Remodelling a minibinder against a cohesin domain-containing protein

The target was a cohesin domain-containing protein from a Marinimicrobia bacterium: MIKQIFRTHLLVRFAGTVMMIFTLSCADSDYPMDNWIDVPLQELEPPAVFFNPHEINVSVGDTFAVNLYVLQVDNVAGVHLRVQYLRESLQFLDMELGELFIDAFDTLFFWDSTEASYLDVYSFYLADESTYSSGTRSIATAYFRAKNSLDSELIYLRPATRMVTPDNQPITIKSYGIAKINVN

The starting design was a 63-residue minibinder with three helices: MKSFRELLKELKEEIKEADSLEEIFELLAEFAEELRENFPDDPEAQRALKAIESMLRYLKESR

Predicted complex (target, then binder):
């Protein structure tokens, strides 16, 4: 089968991903308390999805990170996030698994960045009948490079942005936060 | 032959190298068939199969 031959190249990309994880500090200095205060200013009614930080100031050429977050969700076993971003302003670089499913046996995590106007991100619990997550947690970290001095927003697109329970029942998302990206 | 855990690790690597969502969908479907046929008595594999089948149903409905 031809597909078995093509699969031997995955190890090289995996090693690159691991290196990127190690270069990111888990230091709390990148997440000041006033970012959490901004959730009420966006009037987010839980359960919600949002970005942290919700406003980012960078210079052209800078690489930066944005966390995709759930707010006060219950019984989550899978998520699909569709994130609009402006390719004229931002270059998408990579995505890392967040902490939403940190207690899972394993997680299937992948994204599709081929569309011109949005990014699709998928994360699902595997292998444990009782595995699910609740609370306020990061789903994933998205990495971008600022290409141009052009302000833009990150927006969760509906209806594609969805969350499901272990029984594949939809979870109502009541509100959607926005991230503002200011590039100077 | 390969264990469930080894097959899962390989699947995750293949997903990272995939060039499209449709290719990922095909990889998930092939993996599900592998678990169904070759791991019918492995509870961990069967729970993963249930999760993957649910994900595949979701992906088909969202297209």
């Amino acid at each position: 089968m031809i597909k078995q031959i093509f699969r031997t190249h995955l190890l090289v990309r995996f090693a690159g991903t691991v290196m990127m994880i190690f270069t990111l500090s888990c230091a709390d200095s990148d997440y000041p308390m006033d970012n959490w205060i901004d959730v009420p200013l966006q009037e987010l009614e839980p359960p919600a999805v949002f970005f942290n930080p919700h406003e980012i100031n960078v210079s052209v050429g800078d690489t930066f990170a944005v966390n995709l977050y759930v707010l006060q969700v219950d019984n989550v076993a899978g998520v699909h996030l569709r994130v609009q971003y402006l390719r004229e302003s931002l270059q998408f670089l990579d995505m890392e698994l967040g902490e939403l499913f940190i207690d899972a046996f394993d997680t299937l995590f992948f994204w599709d960045s081929t569309e011109a106007s949005y990014l699709d991100v998928y994360s699902f619990y595997l292998a444990d009948e009782s595995t699910y997550s609740s609370g306020t947690r990061s789903i994933a970290t998205a990495y971008f490079r600022a290409k141009n001095s052009l302000d833009s927003e990150l927006i969760y697109l509906r209806p594609a942005t969805r969350m499901v329970t272990p029984d594949n029942q939809p979870i109502t998302i009541k509100s959607y936060g926005i991230a503002k990206i200011n590039v100077n | 032959m390969k264990s469930f855990r080894e097959l899962l690790k390989e699947l995750k690597e293949e997903i990272k190298e995939a060039d499209s969502l449709e290719e990922i969908f095909e990889l998930l479907a092939e993996f599900a068939e592998e678990l169904r046929e070759n791991f019918p008595d492995d509870p961990e594999a069967q729970r993963a199969l249930k999760a993957i089948e649910s994900m595949l149903r979701y992906l088909k409905e969202s297209r």

The site was a face of the target's strands, with hydrophobic residues such as Leu108, Phe110, Tyr122 and Phe124 alongside His80, Asp106 and Arg162. Loops carrying Phe105, Asp128, Glu129 and Asn168 bordered it. All structures and binding effects described here were computed, not measured.

Each step made one or more replacements in the binder, working from the parent sequence, meaning the best design up to that point.

Step 1. Here's what L8A and Y58W did together: they raised predicted affinity. On helix 3, Tyr58 had hydrogen-bonded to the target's His80 and Ala160 backbone. Trp58 gave up those bonds but lay against Gly78, Val79, His80, Phe124 and Arg162 through Val164. On helix 1, Ala8 kept only the target's Phe105, whereas Leu8 had also reached Asp106 and Leu126. The broad indole ring is a plausible source of the gain, though neither replacement was tested alone. Both were carried forward.

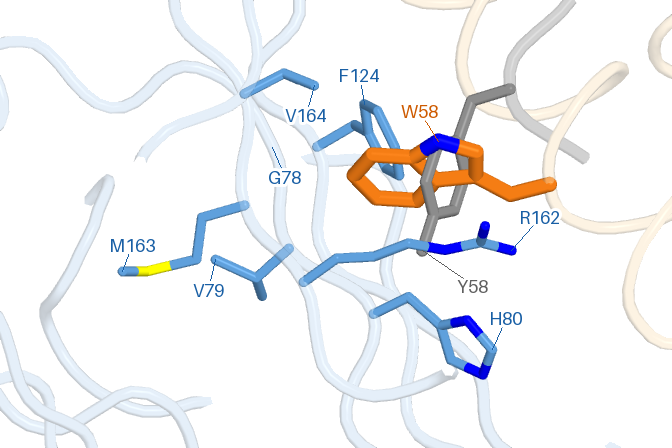
Y58W beside the target's Gly78, His80, Phe124 and Arg162, with the old side chain in gray, the new one in orange and target residues in blue. Dashes in these pictures mark polar contacts in a single prediction; some don't hold up in repeat predictions, and the text doesn't count them.

Step 2. Introducing I24L lowered the binder's predicted affinity for the target. Ile24, on helix 2, had rested against the target's Ile2 and Phe110. The leucine variant could not be placed reliably, so any explanation is tentative, but moving the side chain's branch point may have spoiled the fit. Ile24 stayed.

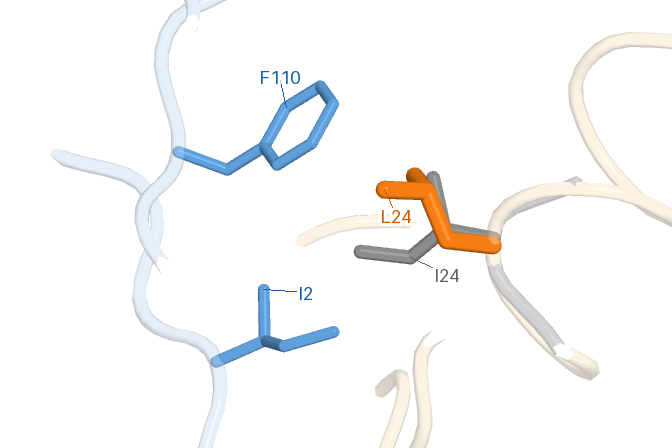
I24L with the target's Ile2 and Phe110.

Step 3. For variant A51I, predicted affinity was higher than for the parent sequence. Ala51, on helix 3, had touched only the target's Phe124. Isoleucine kept that contact and extended to Ala77 and Pro166, apparently filling a hydrophobic space that a methyl group left open. Ile51 joined the parent sequence.

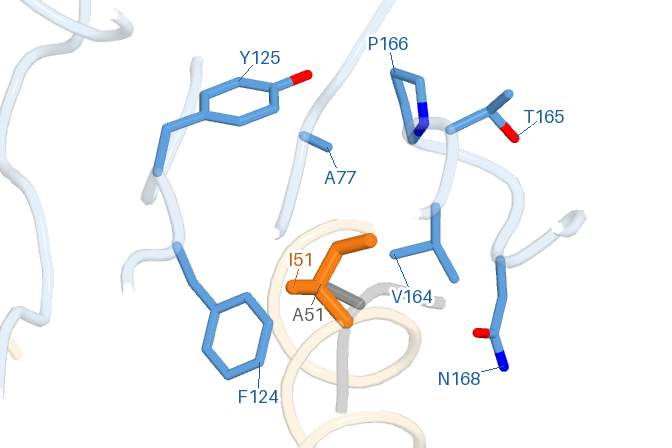
A51I among the target's Ala77, Phe124, Val164 and Pro166.

Step 4. The I15V variant was predicted to bind about as strongly as the parent sequence. Valine preserved this helix 1 position's contact with the target's Phe110 and added Leu108. Other contacts came and went, including a lost salt bridge from the binder's Lys50 to the target's Asp167. The smaller branched side chain seemed adequate, but with no clear gain it was not adopted at this step.

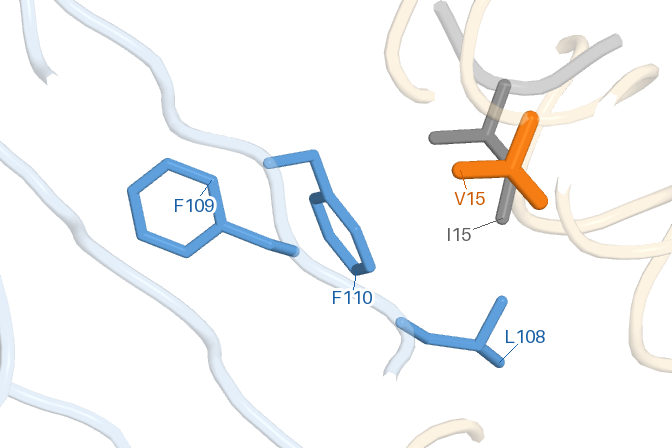
I15V next to the target's Leu108 and Phe110.

Step 5. In the model, the F4R variant engaged the target less strongly than the parent sequence did. Phe4, on helix 1, had no persistent target contact, and Arg4 formed a salt bridge with the target's Asp106. However, the binder's Lys12 lost its own bridge to that aspartate. The new charge seems merely to have displaced an existing partner, so Phe4 was retained.

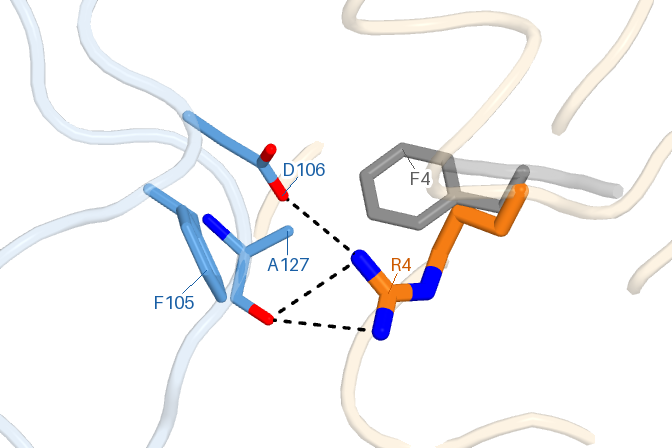
F4R near the target's Phe105, Asp106 and Ala127.

Step 6. The predicted outcome for W58R with L59V, compared with the parent sequence, was a large loss. Trp58 had covered the target patch around His80 and Phe124, while Leu59 had leaned on Phe110 and Tyr122. The variant had no dependable docked structure. Trading a broad ring for a positive charge near the target's Arg162 is a likely cause, although the pair was tested together. Neither was kept.

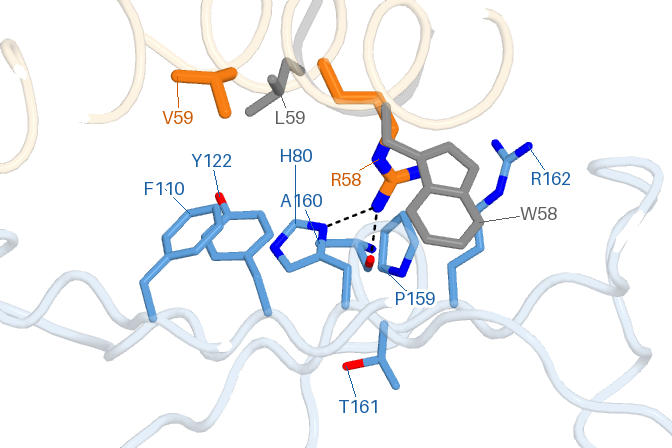
W58R and L59V with the target's His80, Phe110, Tyr122 and Arg162.

Step 7. Here's what R5W and K9N did: they sharply lowered predicted affinity. Both original helix 1 residues had lain against the target's Phe105. Trp5 still did, but Asn9 had no lasting contact. The binder's Ala8 also left Phe105, and Trp58 lost its hold on the target's Gly78 and its backbone hydrogen bond to Arg162. Long, flexible side chains may suit this edge better, but the effects could not be separated. Both replacements were dropped.

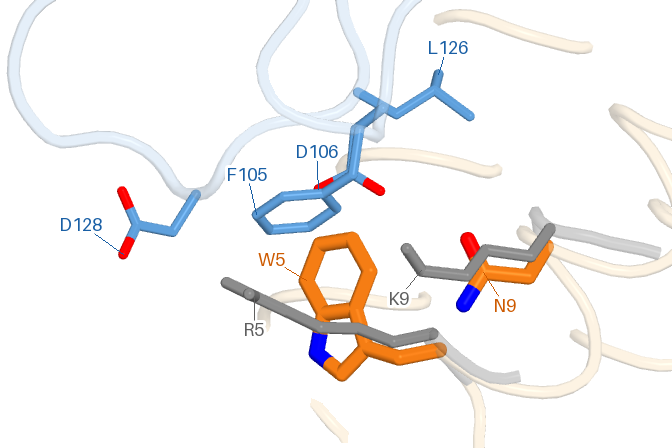
R5W and K9N around the target's Phe105 and Asp106.

Step 8. Introducing M55F greatly lowered predicted affinity. Met55, on helix 3, had sat against the target's Phe110 and Phe124. Phenylalanine kept Phe124 but met Gly78 and Val79 in place of Phe110, and the binder shifted on the target. Trp58 lost both Gly78 and Phe124, suggesting that the new ring competed for the tryptophan's space. The parent sequence was unchanged.

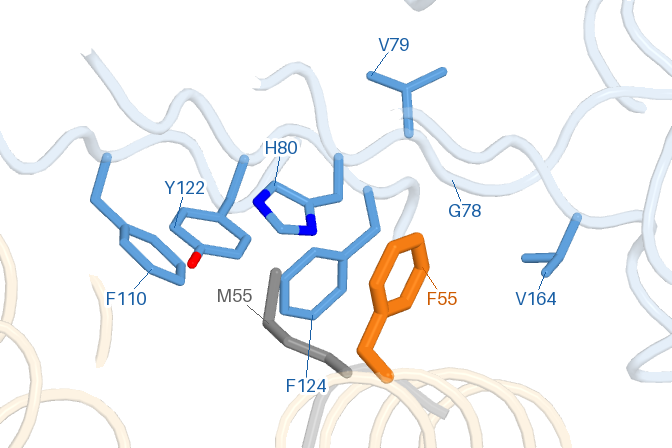
M55F among the target's Gly78, Val79, Phe110 and Phe124.

Step 9. For the variant with E23W and E61L, predicted affinity was far lower than for the parent sequence. Position 23, on helix 2, made no stable target contact with either side chain. Glu61, on helix 3, had formed a salt bridge with the target's Arg162, and leucine offered nothing in its place. Losing that charge pair probably contributed, though an effect of Trp23 cannot be excluded. Both glutamates stayed.

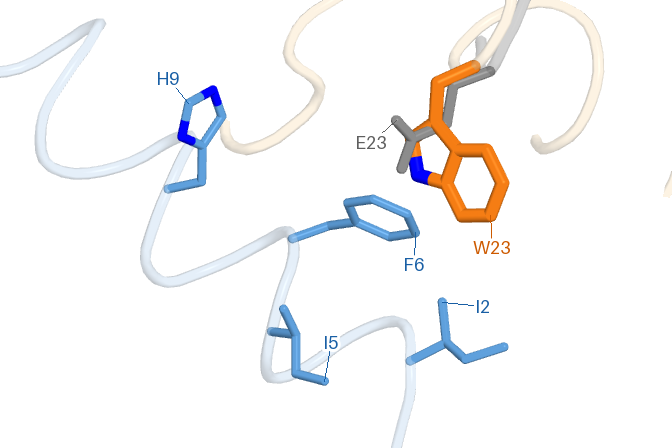
E23W with the target's Ile2, Ile5, Phe6 and His9.

Step 10. The S54A variant was predicted to bind more strongly than the parent sequence. Ser54, on helix 3, had hydrogen-bonded to the target's Asn168, whereas alanine only grazed Val164 and Asn168. Trp58 also lost its backbone hydrogen bond to the target's Arg162. These contacts do not explain the gain, though alanine's greater preference for helices might. Ala54 was carried forward.

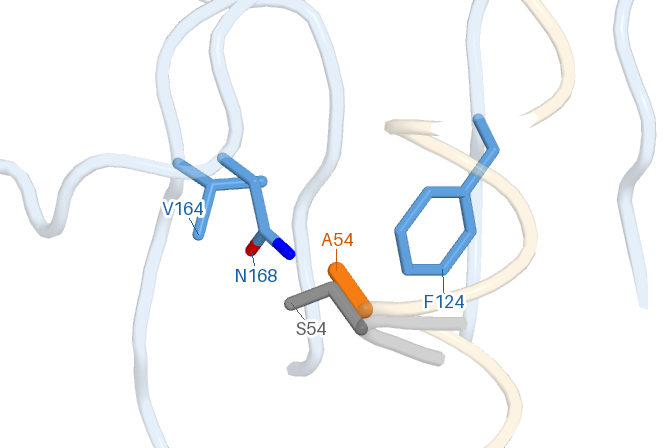
S54A beside the target's Phe124, Val164 and Asn168.

Step 11. The variant combining R5L, K12Y, K16D and R57V engaged the target less strongly in the model than the parent sequence did. Tyr12 exchanged lysine's salt bridge to the target's Asp106 for a hydrogen bond to its backbone, and also touched Thr107 and Leu108. Asp16 reached the target's Phe6. Meanwhile, Leu5 lost Phe105 and Val57 lost arginine's hydrogen bond to Asn168. The binder moved, with helix 3 gaining the target's Leu126 and Ile15 leaving Phe110. No single replacement could be blamed, and none was kept.

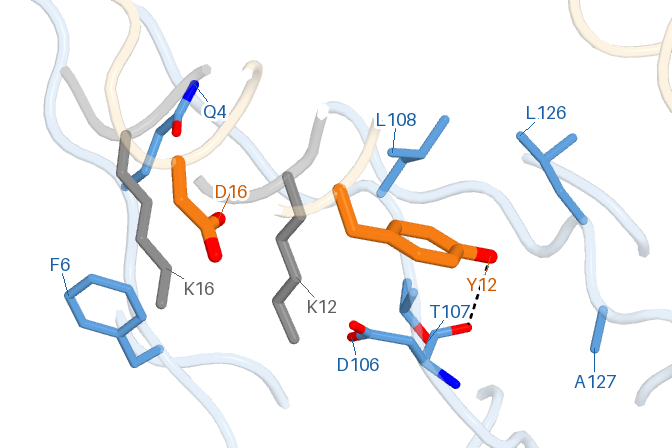
K12Y and K16D with the target's Phe6, Asp106, Thr107 and Leu108.

Step 12. The predicted outcome for M55A, relative to the parent sequence, was a gain. Methionine had touched the target's Leu108, Phe110 and Phe124, while alanine touched only Phe124. Read alongside M55F, this suggests a crowded position, where a small side chain lets helix 3 settle more comfortably despite making less contact. Ala55 entered the parent sequence.

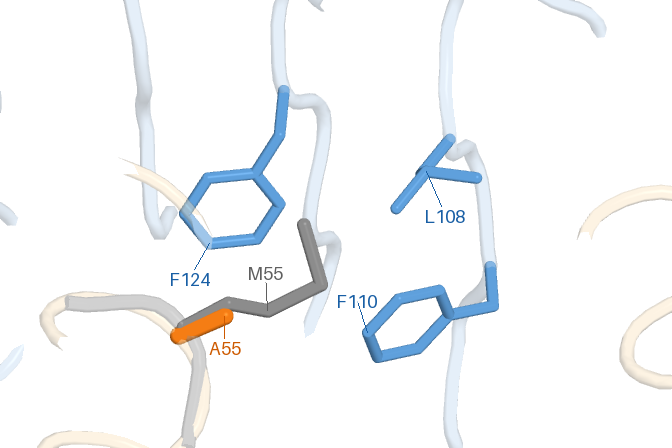
M55A facing the target's Leu108, Phe110 and Phe124.

Step 13. Here's what I15L did: it lowered predicted affinity. Leu15 contacted the target's Leu108 instead of Phe110, although the binder's Leu28 picked up Phe110. Since valine had been tolerated here, a side chain branching close to the backbone seems better shaped to meet that ring. Leucine was not adopted.

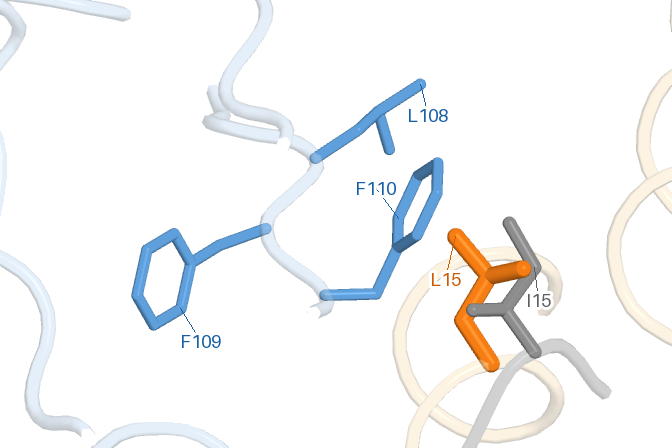
I15L next to the target's Leu108 and Phe110.

Step 14. Introducing E17K left predicted affinity about the same. Neither glutamate nor lysine at this helix 1 position made a persistent target contact, which probably explains why reversing the charge mattered so little. Glu17 remained.

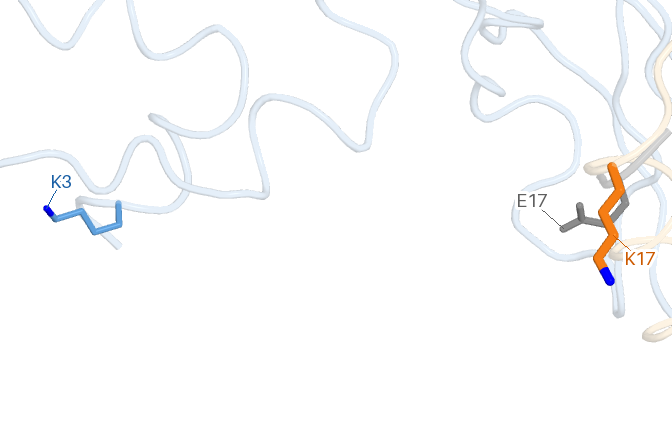
E17K with the target's Lys3.

Step 15. For the variant with I15V, K16E, R47K and L59V, predicted affinity was higher than for the parent sequence. Val15 still met the target's Phe110, and Val59 still met Phe110 and Tyr122. Position 16 had no regular target contact before or after. On helix 3, Arg47 had rested against the target's Glu129, while Lys47 only brushed Glu129, Tyr132 and Pro166. The contacts give no clear reason for the gain, and no replacement can take the credit alone. Valine's acceptability at position 59 here does point toward W58R as the trouble in step 6. All four were kept.

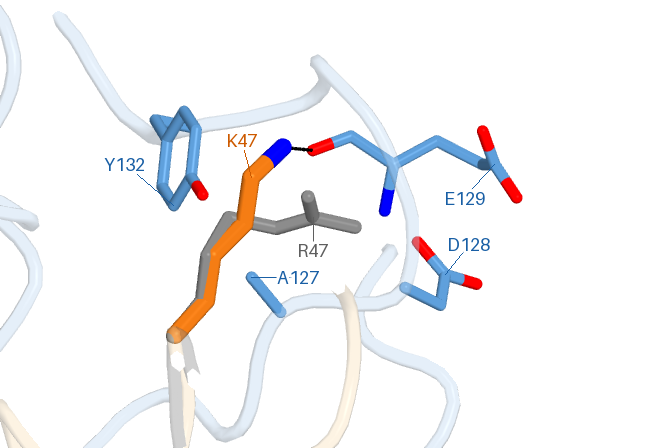
R47K near the target's Asp128, Glu129 and Tyr132.

That variant was the best design overall, with a confidently modelled interface and far better predicted binding than the start. It carried L8A, I15V, K16E, R47K, A51I, S54A, M55A, Y58W and L59V: MKSFRELAKELKEEVEEADSLEEIFELLAEFAEELRENFPDDPEAQKALKIIEAALRWVKESR

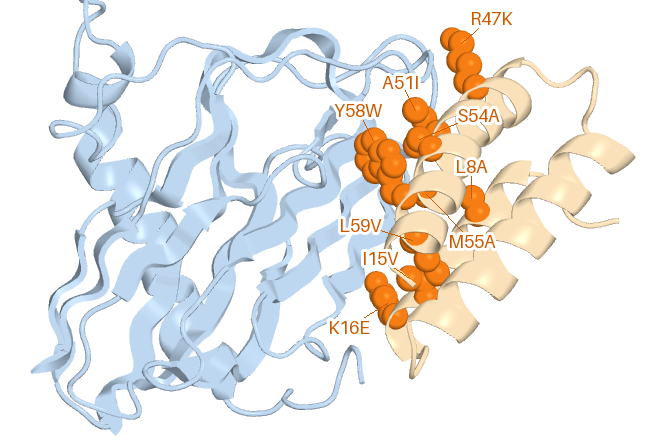
The whole final complex, with the target in pale blue, the binder in pale orange and side chains that differ from the start as orange spheres.

For this target, the predictions favored an interface carried mainly by helix 3, with side chains sized to the surface. That meant the broad ring of Trp58 over the target's Gly78, His80 and Phe124, and the hydrophobic Ile51 reaching Ala77 and Pro166. Between them, alanine was preferred at positions 54 and 55. The target's Phe110 was served by compact hydrophobic side chains: isoleucine or valine at binder position 15, Ile24, and Val59, together with Leu21.

Around the rim, the favored design kept long, charged residues. Arg5 and Lys9 met the target's Phe105 and Asp106, Arg57 hydrogen-bonded to Asn168, and Lys50 and Glu61 paired with Asp167 and Arg162. The evidence here was less direct, since these residues were changed only in combinations or not at all. The predictions argued against an aromatic ring at position 55, leucine at 15 or 24, arginine at 4 competing for the target's Asp106, and combinations that removed Trp58 or stripped away the rim contacts.